A protein surface made mostly of loops poses an awkward chemical problem. Charged side chains, exposed backbone and a few greasy patches lie side by side, and a binder must cover the patches without stranding the polar groups. The site here, on secondary thiamine-phosphate synthase enzyme, is such a surface, and the binder is a 65-residue helical miniprotein. Every structure and change in binding below is a computational prediction, not an observation.

Target: MRIVSRLVDLQSTDTLDFIEITDKVQAELTASGIKEGLVNIQSLHTTMAVVVNEAEPLLISDMKKLLEELAPRNREYAHDDFKARTVNLCKAECANGHSHNKALHLPTSVMLNILDGKLQLGTWQRVFAIELDRPRPRKVALQIIGG

Starting binder: SIPEKYQAVARESLDLTLAVWEKHGLPIMYDEGEYYALAKKHMTPEEYARYQEMMAFLEKHEPIV

Predicted starting complex, target first:
């Protein structure tokens, strides 16, 4: 039984950028040499989600509309009151209250089975890292456990 | 400490940009590239020099967020 930890670096290109990371995860799994076990795929950011869904362009458009409906970008969020904020300030604060509120509806991590050295996925299942904020460098942590 | 200094510099940079946005009737920003472009466009040379110094510090010490 081994534990292998990896970081995957990503660059998002827009708000609601659905970055398919299935092949990146598989590559790290293959490099680990683990054939049977589990992989946990975990965002290190409050405004990036990790999900499994279908990589179909019209469906992705539908999912973007749903996320916007749940927490619209053009809504007033207390988190964006930069005169009032005193906690966890960052450089070049941009309005991102919508992104945190979208993230509340989505998982931060997913765990998948490893069988015969491969992610055990159904035919249409793909792994996405979803950028909820704006174009940013991002990190997704992998923890691979097995033998 | 660096975390305390980071917050103080972040506060100062934010106060500067908020004052500039208000002075020029600029809206809240959602795009970081737009944020930097508007700062360069609307700040006085003195304001912009101070702004750039603060941004360099913040970039150097930015945590994973």
């Amino acid at each position: 039984m081994r534990i292998v930890s990896r970081l995957v670096d990503l660059q998002s290109t827009d708000t609601l950028d659905f970055i398919e990371i299935t092949d990146k995860v598989q590559a790290e799994l293959t490099a680990s040499g683990i054939k049977e076990g589990l992989v946990n795929i975990q965002s290190l950011h409050t405004t990036m989600a990790v999900v499994v869904n279908e990589a179909e362009p019209l469906l992705i458009s539908d999912m973007k509309k749903l996320l916007e409906e749940l927490a619209p970008r053009n809504r007033e969020y207390a988190h964006d009151d930069f005169k009032a904020r005193t906690v966890n300030l960052c450089k070049a604060e941009c309005a991102n209250g919508h992104s945190h509120n979208k993230a509340l509806h989505l998982p931060t991590s997913v765990m998948l089975n490893i069988l015969d050295g491969k992610l055990q996925l159904g035919t249409w299942q793909r792994v996405f890292a979803i950028e909820l904020d704006r174009p940013r460098p991002r990190k997704v942590a992998l923890q691979i456990i097995g033998g | 400490s660096i975390p305390e200094k980071y917050q103080a510099v972040a506060r100062e940079s934010l106060d500067l940009t908020l004052a500039v946005w208000e002075k020029h009737g600029l809206p809240i920003m959602y795009d970081e590239g737009e944020y930097y472009a508007l700062a360069k466009k609307h700040m006085t040379p003195e304001e912009y020099a101070r702004y750039q110094e603060m941004m360099a510090f913040l970039e150097k010490h930015e945590p994973i967020v």

Each variant mutates the baseline, meaning the best binder so far.

## The central loop

In the binder, M29 makes a backbone hydrogen bond with target A95, D31 grazes target R73 and C94, and E32 forms salt bridges with target K91 and R134. If you tried M29P+D31Y+E32W, what predicted outcome would you anticipate?

An improvement, and this becomes the baseline. P29 keeps the backbone bond. Y31 hydrogen-bonds to target D14 and R73 and lies against R134 and P135, while W32 bonds to the target's A92 backbone and packs against R134 and R136. Aromatic faces suit arginine, which may repay the lost salt bridges, though no mutation is tested alone.

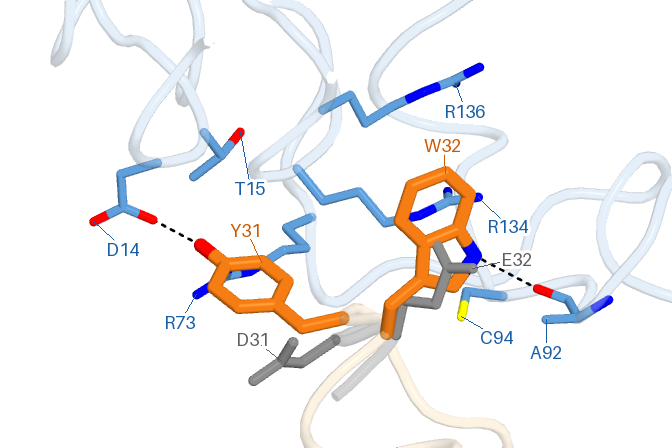
E32W and D31Y near target D14, R73, A92, R134 and R136, with old side chains gray, new ones orange and target residues blue. Here and below, any dashes link polar atoms that lie close in one sampled model; only those that persist from model to model count as bonds in the text.

## Rings at three positions

Binder L18 rests on target F82 and K83, Y31 bonds to target D14 and R73, and Y36 covers target A92. Does L18F+Y31F+Y36G disrupt the modelled association?

Yes, severely, and no reliable bound structure emerges. Losing the Y31 hydroxyl and the whole Y36 side chain could each contribute.

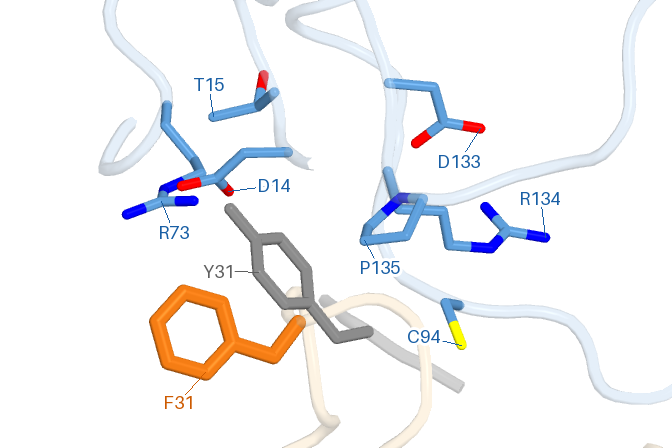
Y31F, overlaid on the baseline pose, near target D14, R73 and R134.

## A hydroxyl and the tail

Besides Y31 with its hydrogen bonds, the binder has E59 against target K91 and I64 brushing target L44, H45 and K139. Is Y31F+E59A+I64F predicted to bind more strongly or more weakly than the baseline?

Far more weakly, with no dependable placement. The missing hydroxyl is again a suspect, but so is removing an acid beside a lysine.

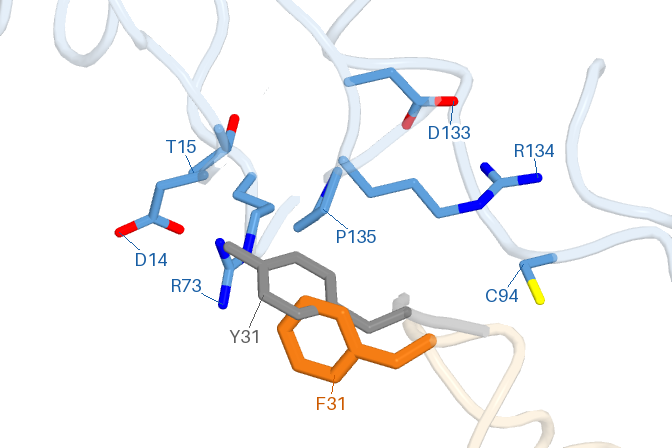
Y31F beside target D14, R73, R134 and P135.

## Along the first helix

Binder Q7 bonds to the backbone of target L89, L14 touches target F82, L89 and E93, and Y36 covers target A92. What does Q7K+L14F+Y36E do to predicted binding?

It weakens it greatly, leaving the pose uncertain. Phenylalanine may crowd position 14, and the other mutations replace neutral contacts with charges.

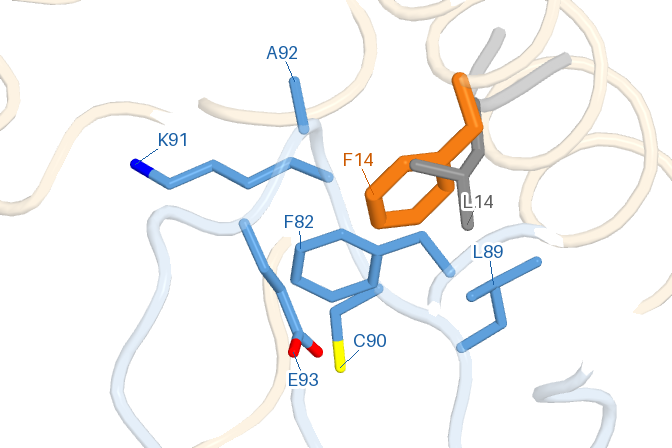
L14F among target F82, L89 and E93.

## Trading polarity

Binder L14 sits by target F82 and L89, P29 bonds to the target's A95 backbone, and Y35 lies across target A92, E93 and C94. What would you expect the model to make of L14K+P29F+Y35Q?

A steep decline, without a credible complex. Lysine plausibly suits those greasy neighbours poorly, and glutamine lacks tyrosine's broad face.

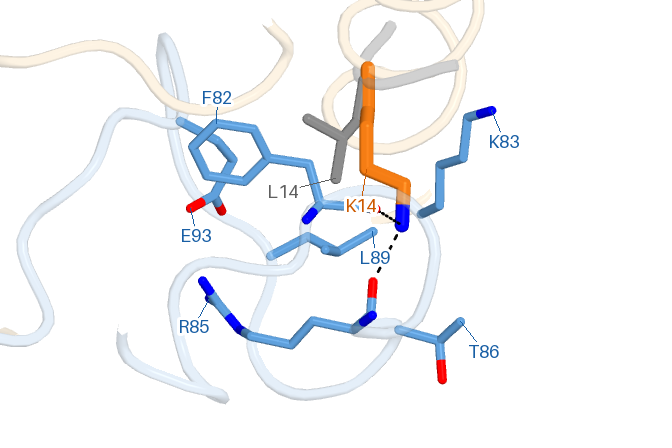
L14K near target F82, L89 and E93.

## A branch and two acids

Binder P3 has no lasting target contact, L14 meets target F82, L89 and E93, and M55 touches target K91. Does P3E+L14V+M55D disrupt the predicted association?

No, it promotes it, giving a new baseline. V14 still reaches target F82 and E93, while E3 stays clear. D55 sits against target K91, which gains a hydrogen bond from binder Y36 but loses contact with binder E62. A compact hydrophobe at 14 and extra negative charge near the lysine may both help.

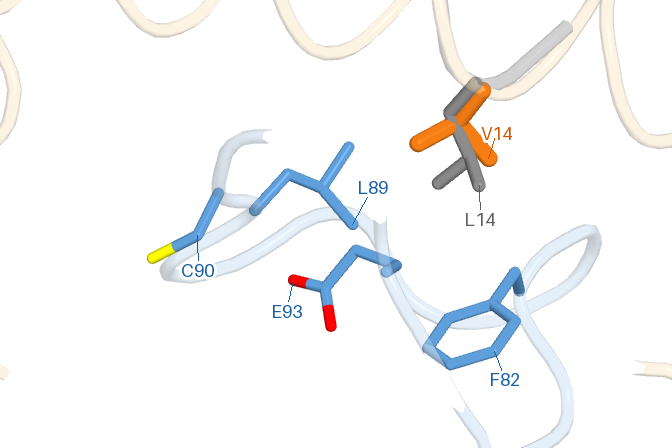
L14V beside target F82, L89 and E93.

## Around the lysine

Binder Y30 packs against target R73 and A95 and bonds to the R73 backbone, while L58 and E59 flank target K91. Is Y30I+L58D+E59D a stronger or weaker binder in the model?

Much weaker, and it finds no convincing pose. Added acid is apparently not enough: the target lysine's hydrocarbon stem may need L58, and isoleucine cannot replace the Y30 ring.

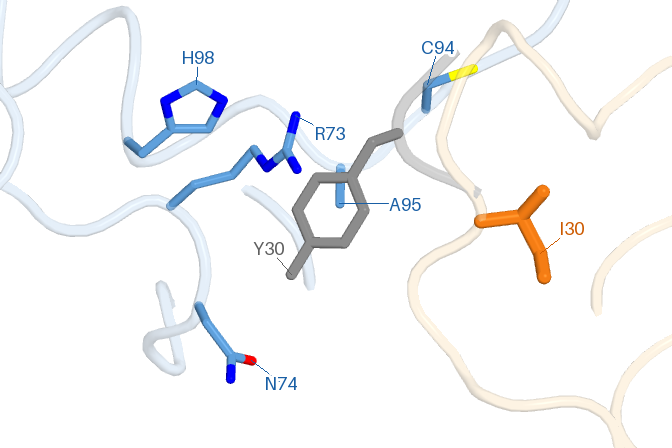
Y30I, overlaid on the baseline pose, near target R73, A95 and H98.

## Bonds to the target backbone

Binder Y6 hydrogen-bonds to the target backbone at K91, R11 at F82 and R85, and Y30 at R73. What does Y6E+R11I+Y30Q do to computed binding?

It weakens it sharply, and the binder cannot be placed reliably. Side chains that bond to backbone need precise reach, and all of these change at once.

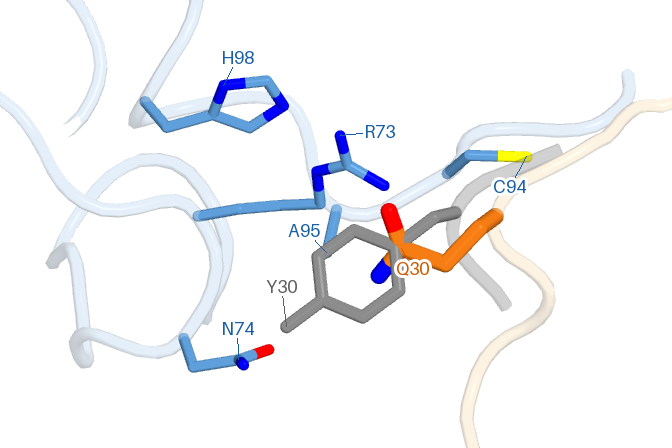
Y30Q near target R73, A95 and H98.

## Shrinking and enlarging

Binder A10 touches target L89, I28 rests on target F82, C94 and A95, and E59 meets target K91. If you tried A10G+I28L+E59W, what prediction would you anticipate?

A large decline. L28 keeps those partners and adds target D80, and W59 still meets the lysine. However, G10 only skims target C90 and K91, and binder Y6 and Q7 lose their bonds to the target backbone. Glycine may loosen the first helix and let it shift.

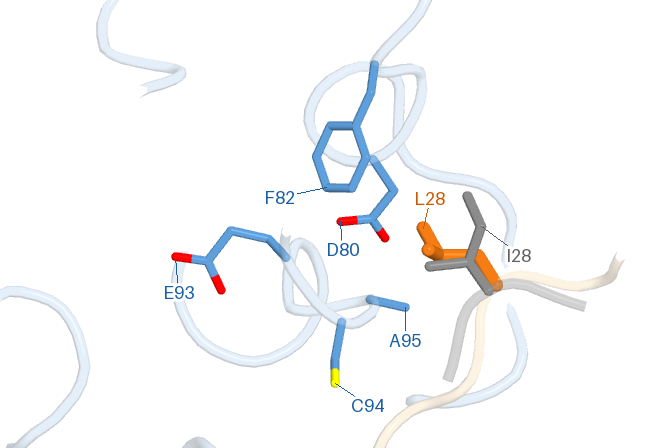
I28L among target D80, F82, C94 and A95.

## Adding positive charge

Binder I28 covers target F82, C94 and A95, and Y30 bonds to the target's R73 backbone. Binder L58 contacts target K91, which E62 only grazes. Does I28K+Y30F+L58K+E62Q disrupt the modelled association?

Yes, heavily, with no trustworthy pose. Lysines replace hydrophobic contacts, and K58 would probably repel target K91.

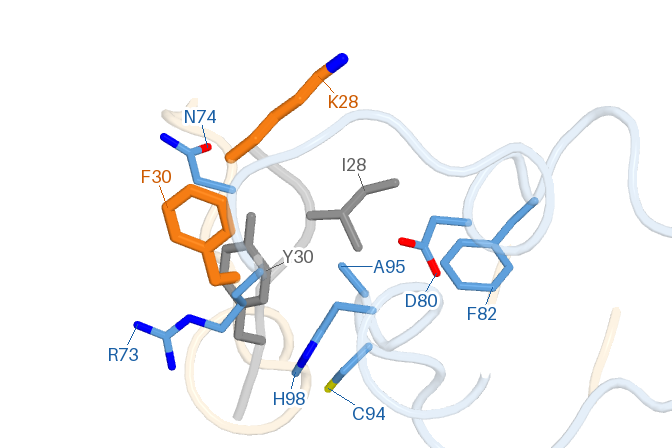
Y30F and I28K, overlaid on the baseline pose, near target R73, F82, C94 and A95.

## Three tyrosines

Binder Y6 engages target C90 and K91, Y30 engages target R73 and A95, and Y31 bonds to target D14 and R73. Is Y6L+Y30F+Y31R predicted to be stronger or weaker than the baseline?

Weaker. L6 loses steady contact, and R31 only skims the target. F30 moves onto target F82 and C94 and takes a backbone bond with A95, while binder I28 loses its contacts. The loop seems to slip without the tyrosines' hydrogen bonds.

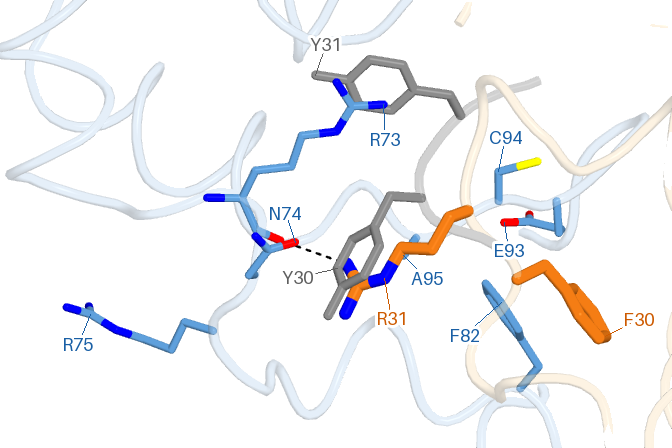
Y31R and Y30F, with the old binder overlaid on the new pose, near target R73, F82, C94 and A95.

## Related side chains

Binder I28 sits on target F82, C94 and A95, Y36 hydrogen-bonds to target K91, and E59 lies against that same lysine. What does I28V+Y36W+E59Q do to predicted binding?

It weakens it greatly, and no pose is well supported. Target K91 loses both a hydroxyl partner and a nearby negative charge, which may matter more than the trim at 28.

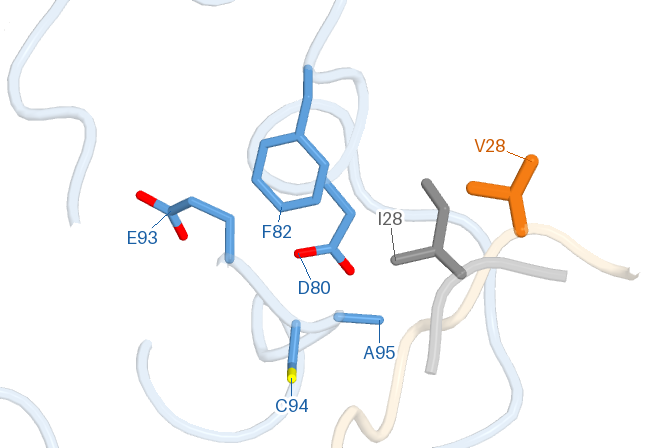
I28V, overlaid on the baseline pose, near target F82, C94 and A95.

## Reshaping hydrophobes

Binder A10 meets target L89, L58 meets target K91, and V65 touches target C90 and hydrogen-bonds through its backbone to target H45. What computed outcome would you anticipate for A10L+L58I+V65L?

A marked decline, with the binder's position unresolved. All three stay greasy, so shape is the likelier problem, perhaps too much bulk at 10.

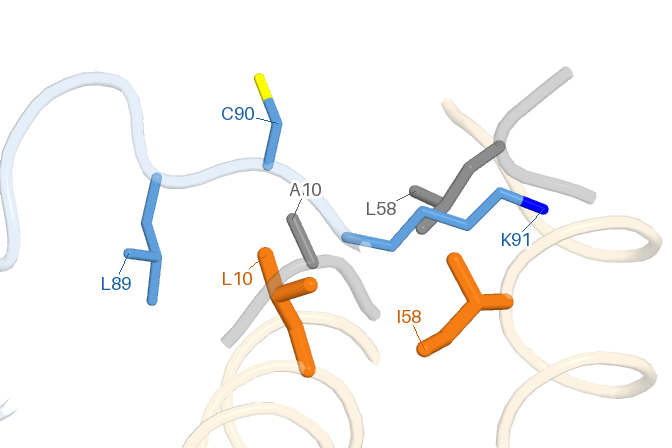
A10L and L58I near target L89, C90 and K91.

## The second helix

Binder L38 makes no lasting contact with the target. Does L38N disrupt the predicted association?

No, it promotes it, and the variant becomes the baseline. N38 makes no steady contact either, so the interface does not explain the gain.

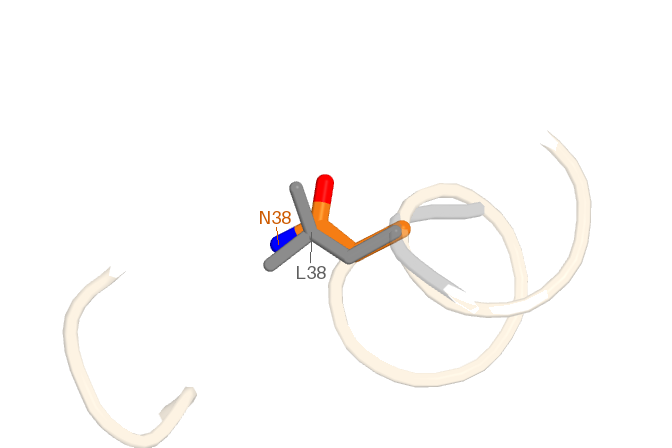
L38N, with no target residue close enough to be drawn.

## Proline at position 10

Binder A10 lies within the first helix, against target L89. Is A10P a stronger or weaker binder in the model?

Much weaker. P10 still touches that leucine, but binder Y6 loses its hold on target C90 and K91, and Q7 leaves target N88. Proline lacks the amide hydrogen a helix needs and probably distorts this one. Together with the glycine and leucine variants, this suggests position 10 wants a small helix former.

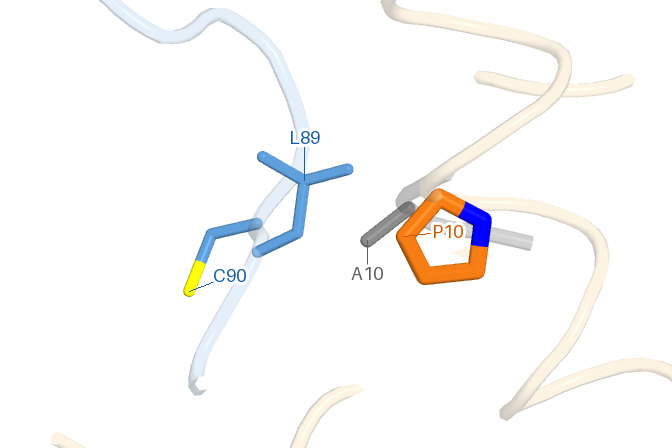
A10P beside target L89 and C90.

## Branched side chains

Binder V9 has no steady target contact, L18 rests on target F82 and K83, and I28 on target F82, C94 and A95. What does V9I+L18I+I28V do to predicted binding?

It weakens it substantially. I9 stays clear and I18 keeps its partners, but V28 disengages. Binder P29 and Y30 lose their bonds to target A95 and R73, and a new salt bridge from binder E62 to target R136 does not compensate. The central loop appears to lift away, though which mutation causes this is unclear.

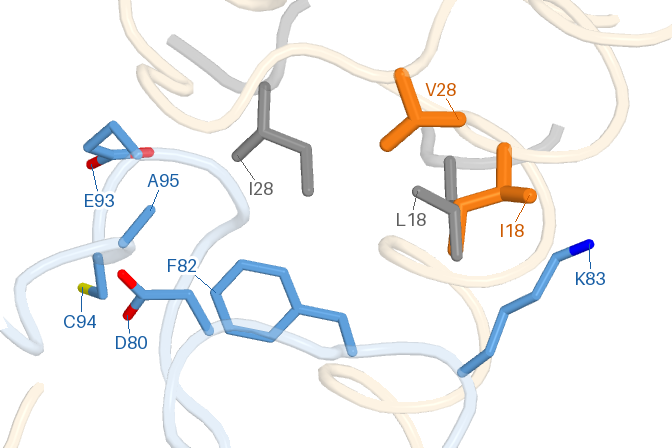
L18I and I28V near target F82, K83, C94 and A95.

## Hydroxyls and acids

Binder Y30 bonds to the target's R73 backbone, Y35 covers target A92, E93 and C94, and D55 and E59 adjoin target K91. If you tried Y30F+Y35F+D55Q+E59Q, what prediction would you expect?

A severe decline, with no reliable complex. The sizes barely change overall, pointing to the lost hydroxyls or negative charges as likely causes.

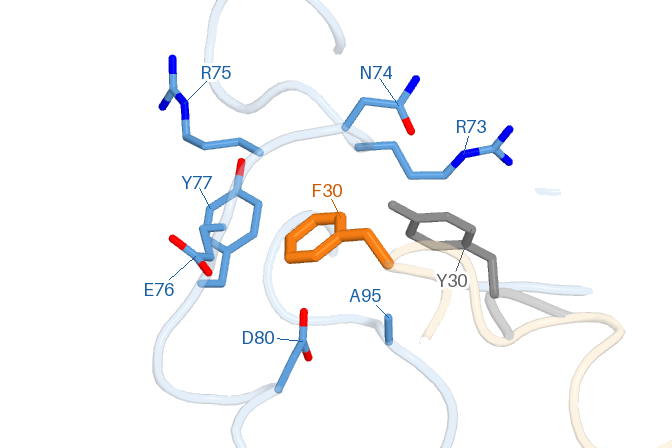
Y30F, overlaid on the baseline pose, near target R73, N74 and A95.

## Branching and the third helix

Binder L18 and I28 both touch target F82, while E47 and Y51, in the binder's third helix, have no steady target contact. Does L18I+I28V+E47Q+Y51F disrupt the modelled association?

No, it promotes it, and these mutations are kept. I18 retains target F82 and K83, V28 holds target F82, C94 and A95, and binder Y30 gains target H98. Q47 and F51 stay clear. The same L18I+I28V pair fares badly alongside V9I, so its effect seems to depend on the rest of the binder, in a way the contacts do not explain.

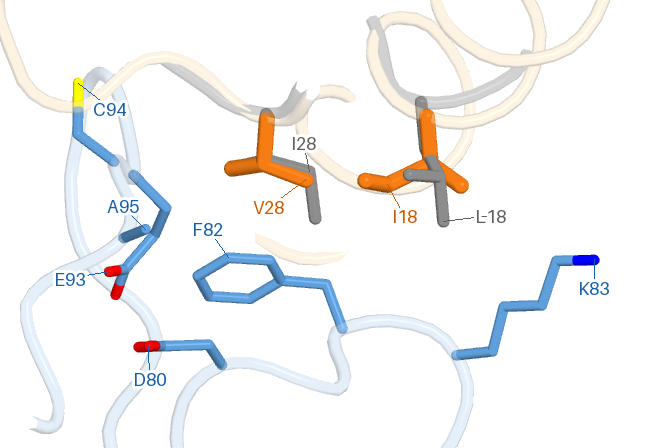
I28V and L18I near target F82, K83, C94 and A95.

## What the target asks for

That last variant is the best overall, with a confidently modelled interface and far better predicted binding than the start. It carries P3E+L14V+L18I+I28V+M29P+D31Y+E32W+L38N+E47Q+Y51F+M55D.

Final binder: SIEEKYQAVARESVDLTIAVWEKHGLPVPYYWGEYYANAKKHMTPEQYARFQEMDAFLEKHEPIV

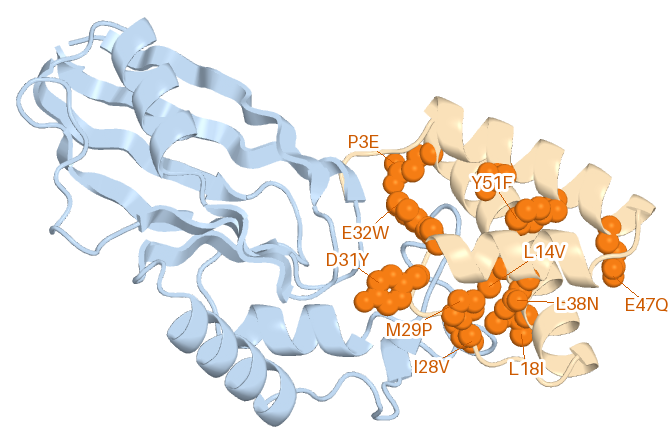
The final complex, with the target pale blue, the binder pale orange and side chains that differ from the start as orange spheres.

The predictions favor a binder that grips the target's loop from F82 to A95 from several sides. On the first helix, they favor Y6, Q7 and R11 for hydrogen bonds to the target backbone, and alanine at 10 against target L89. Modest aliphatic side chains at binder positions 14, 18 and 28 surround target F82.

In and just beyond the central loop, they favor a backbone bond from position 29 to target A95, tyrosines at 30 and 31 for target R73 and D14, and tryptophan at 32 against target R134 and R136. Binder Y35 and Y36 cover target A92. Target K91 is best met by a mixture: the Y36 hydroxyl, hydrophobic L58, and acids at 55 and 59, with E59 forming a salt bridge in the final model.

The clearest thing to avoid is proline at 10. The predictions also disfavor variants with glycine or leucine there, large or charged residues at 14, lysine at 28 or 58, or replacements for E59 and the interface tyrosines. Those warnings are less certain, because each comes from mutations made in combination.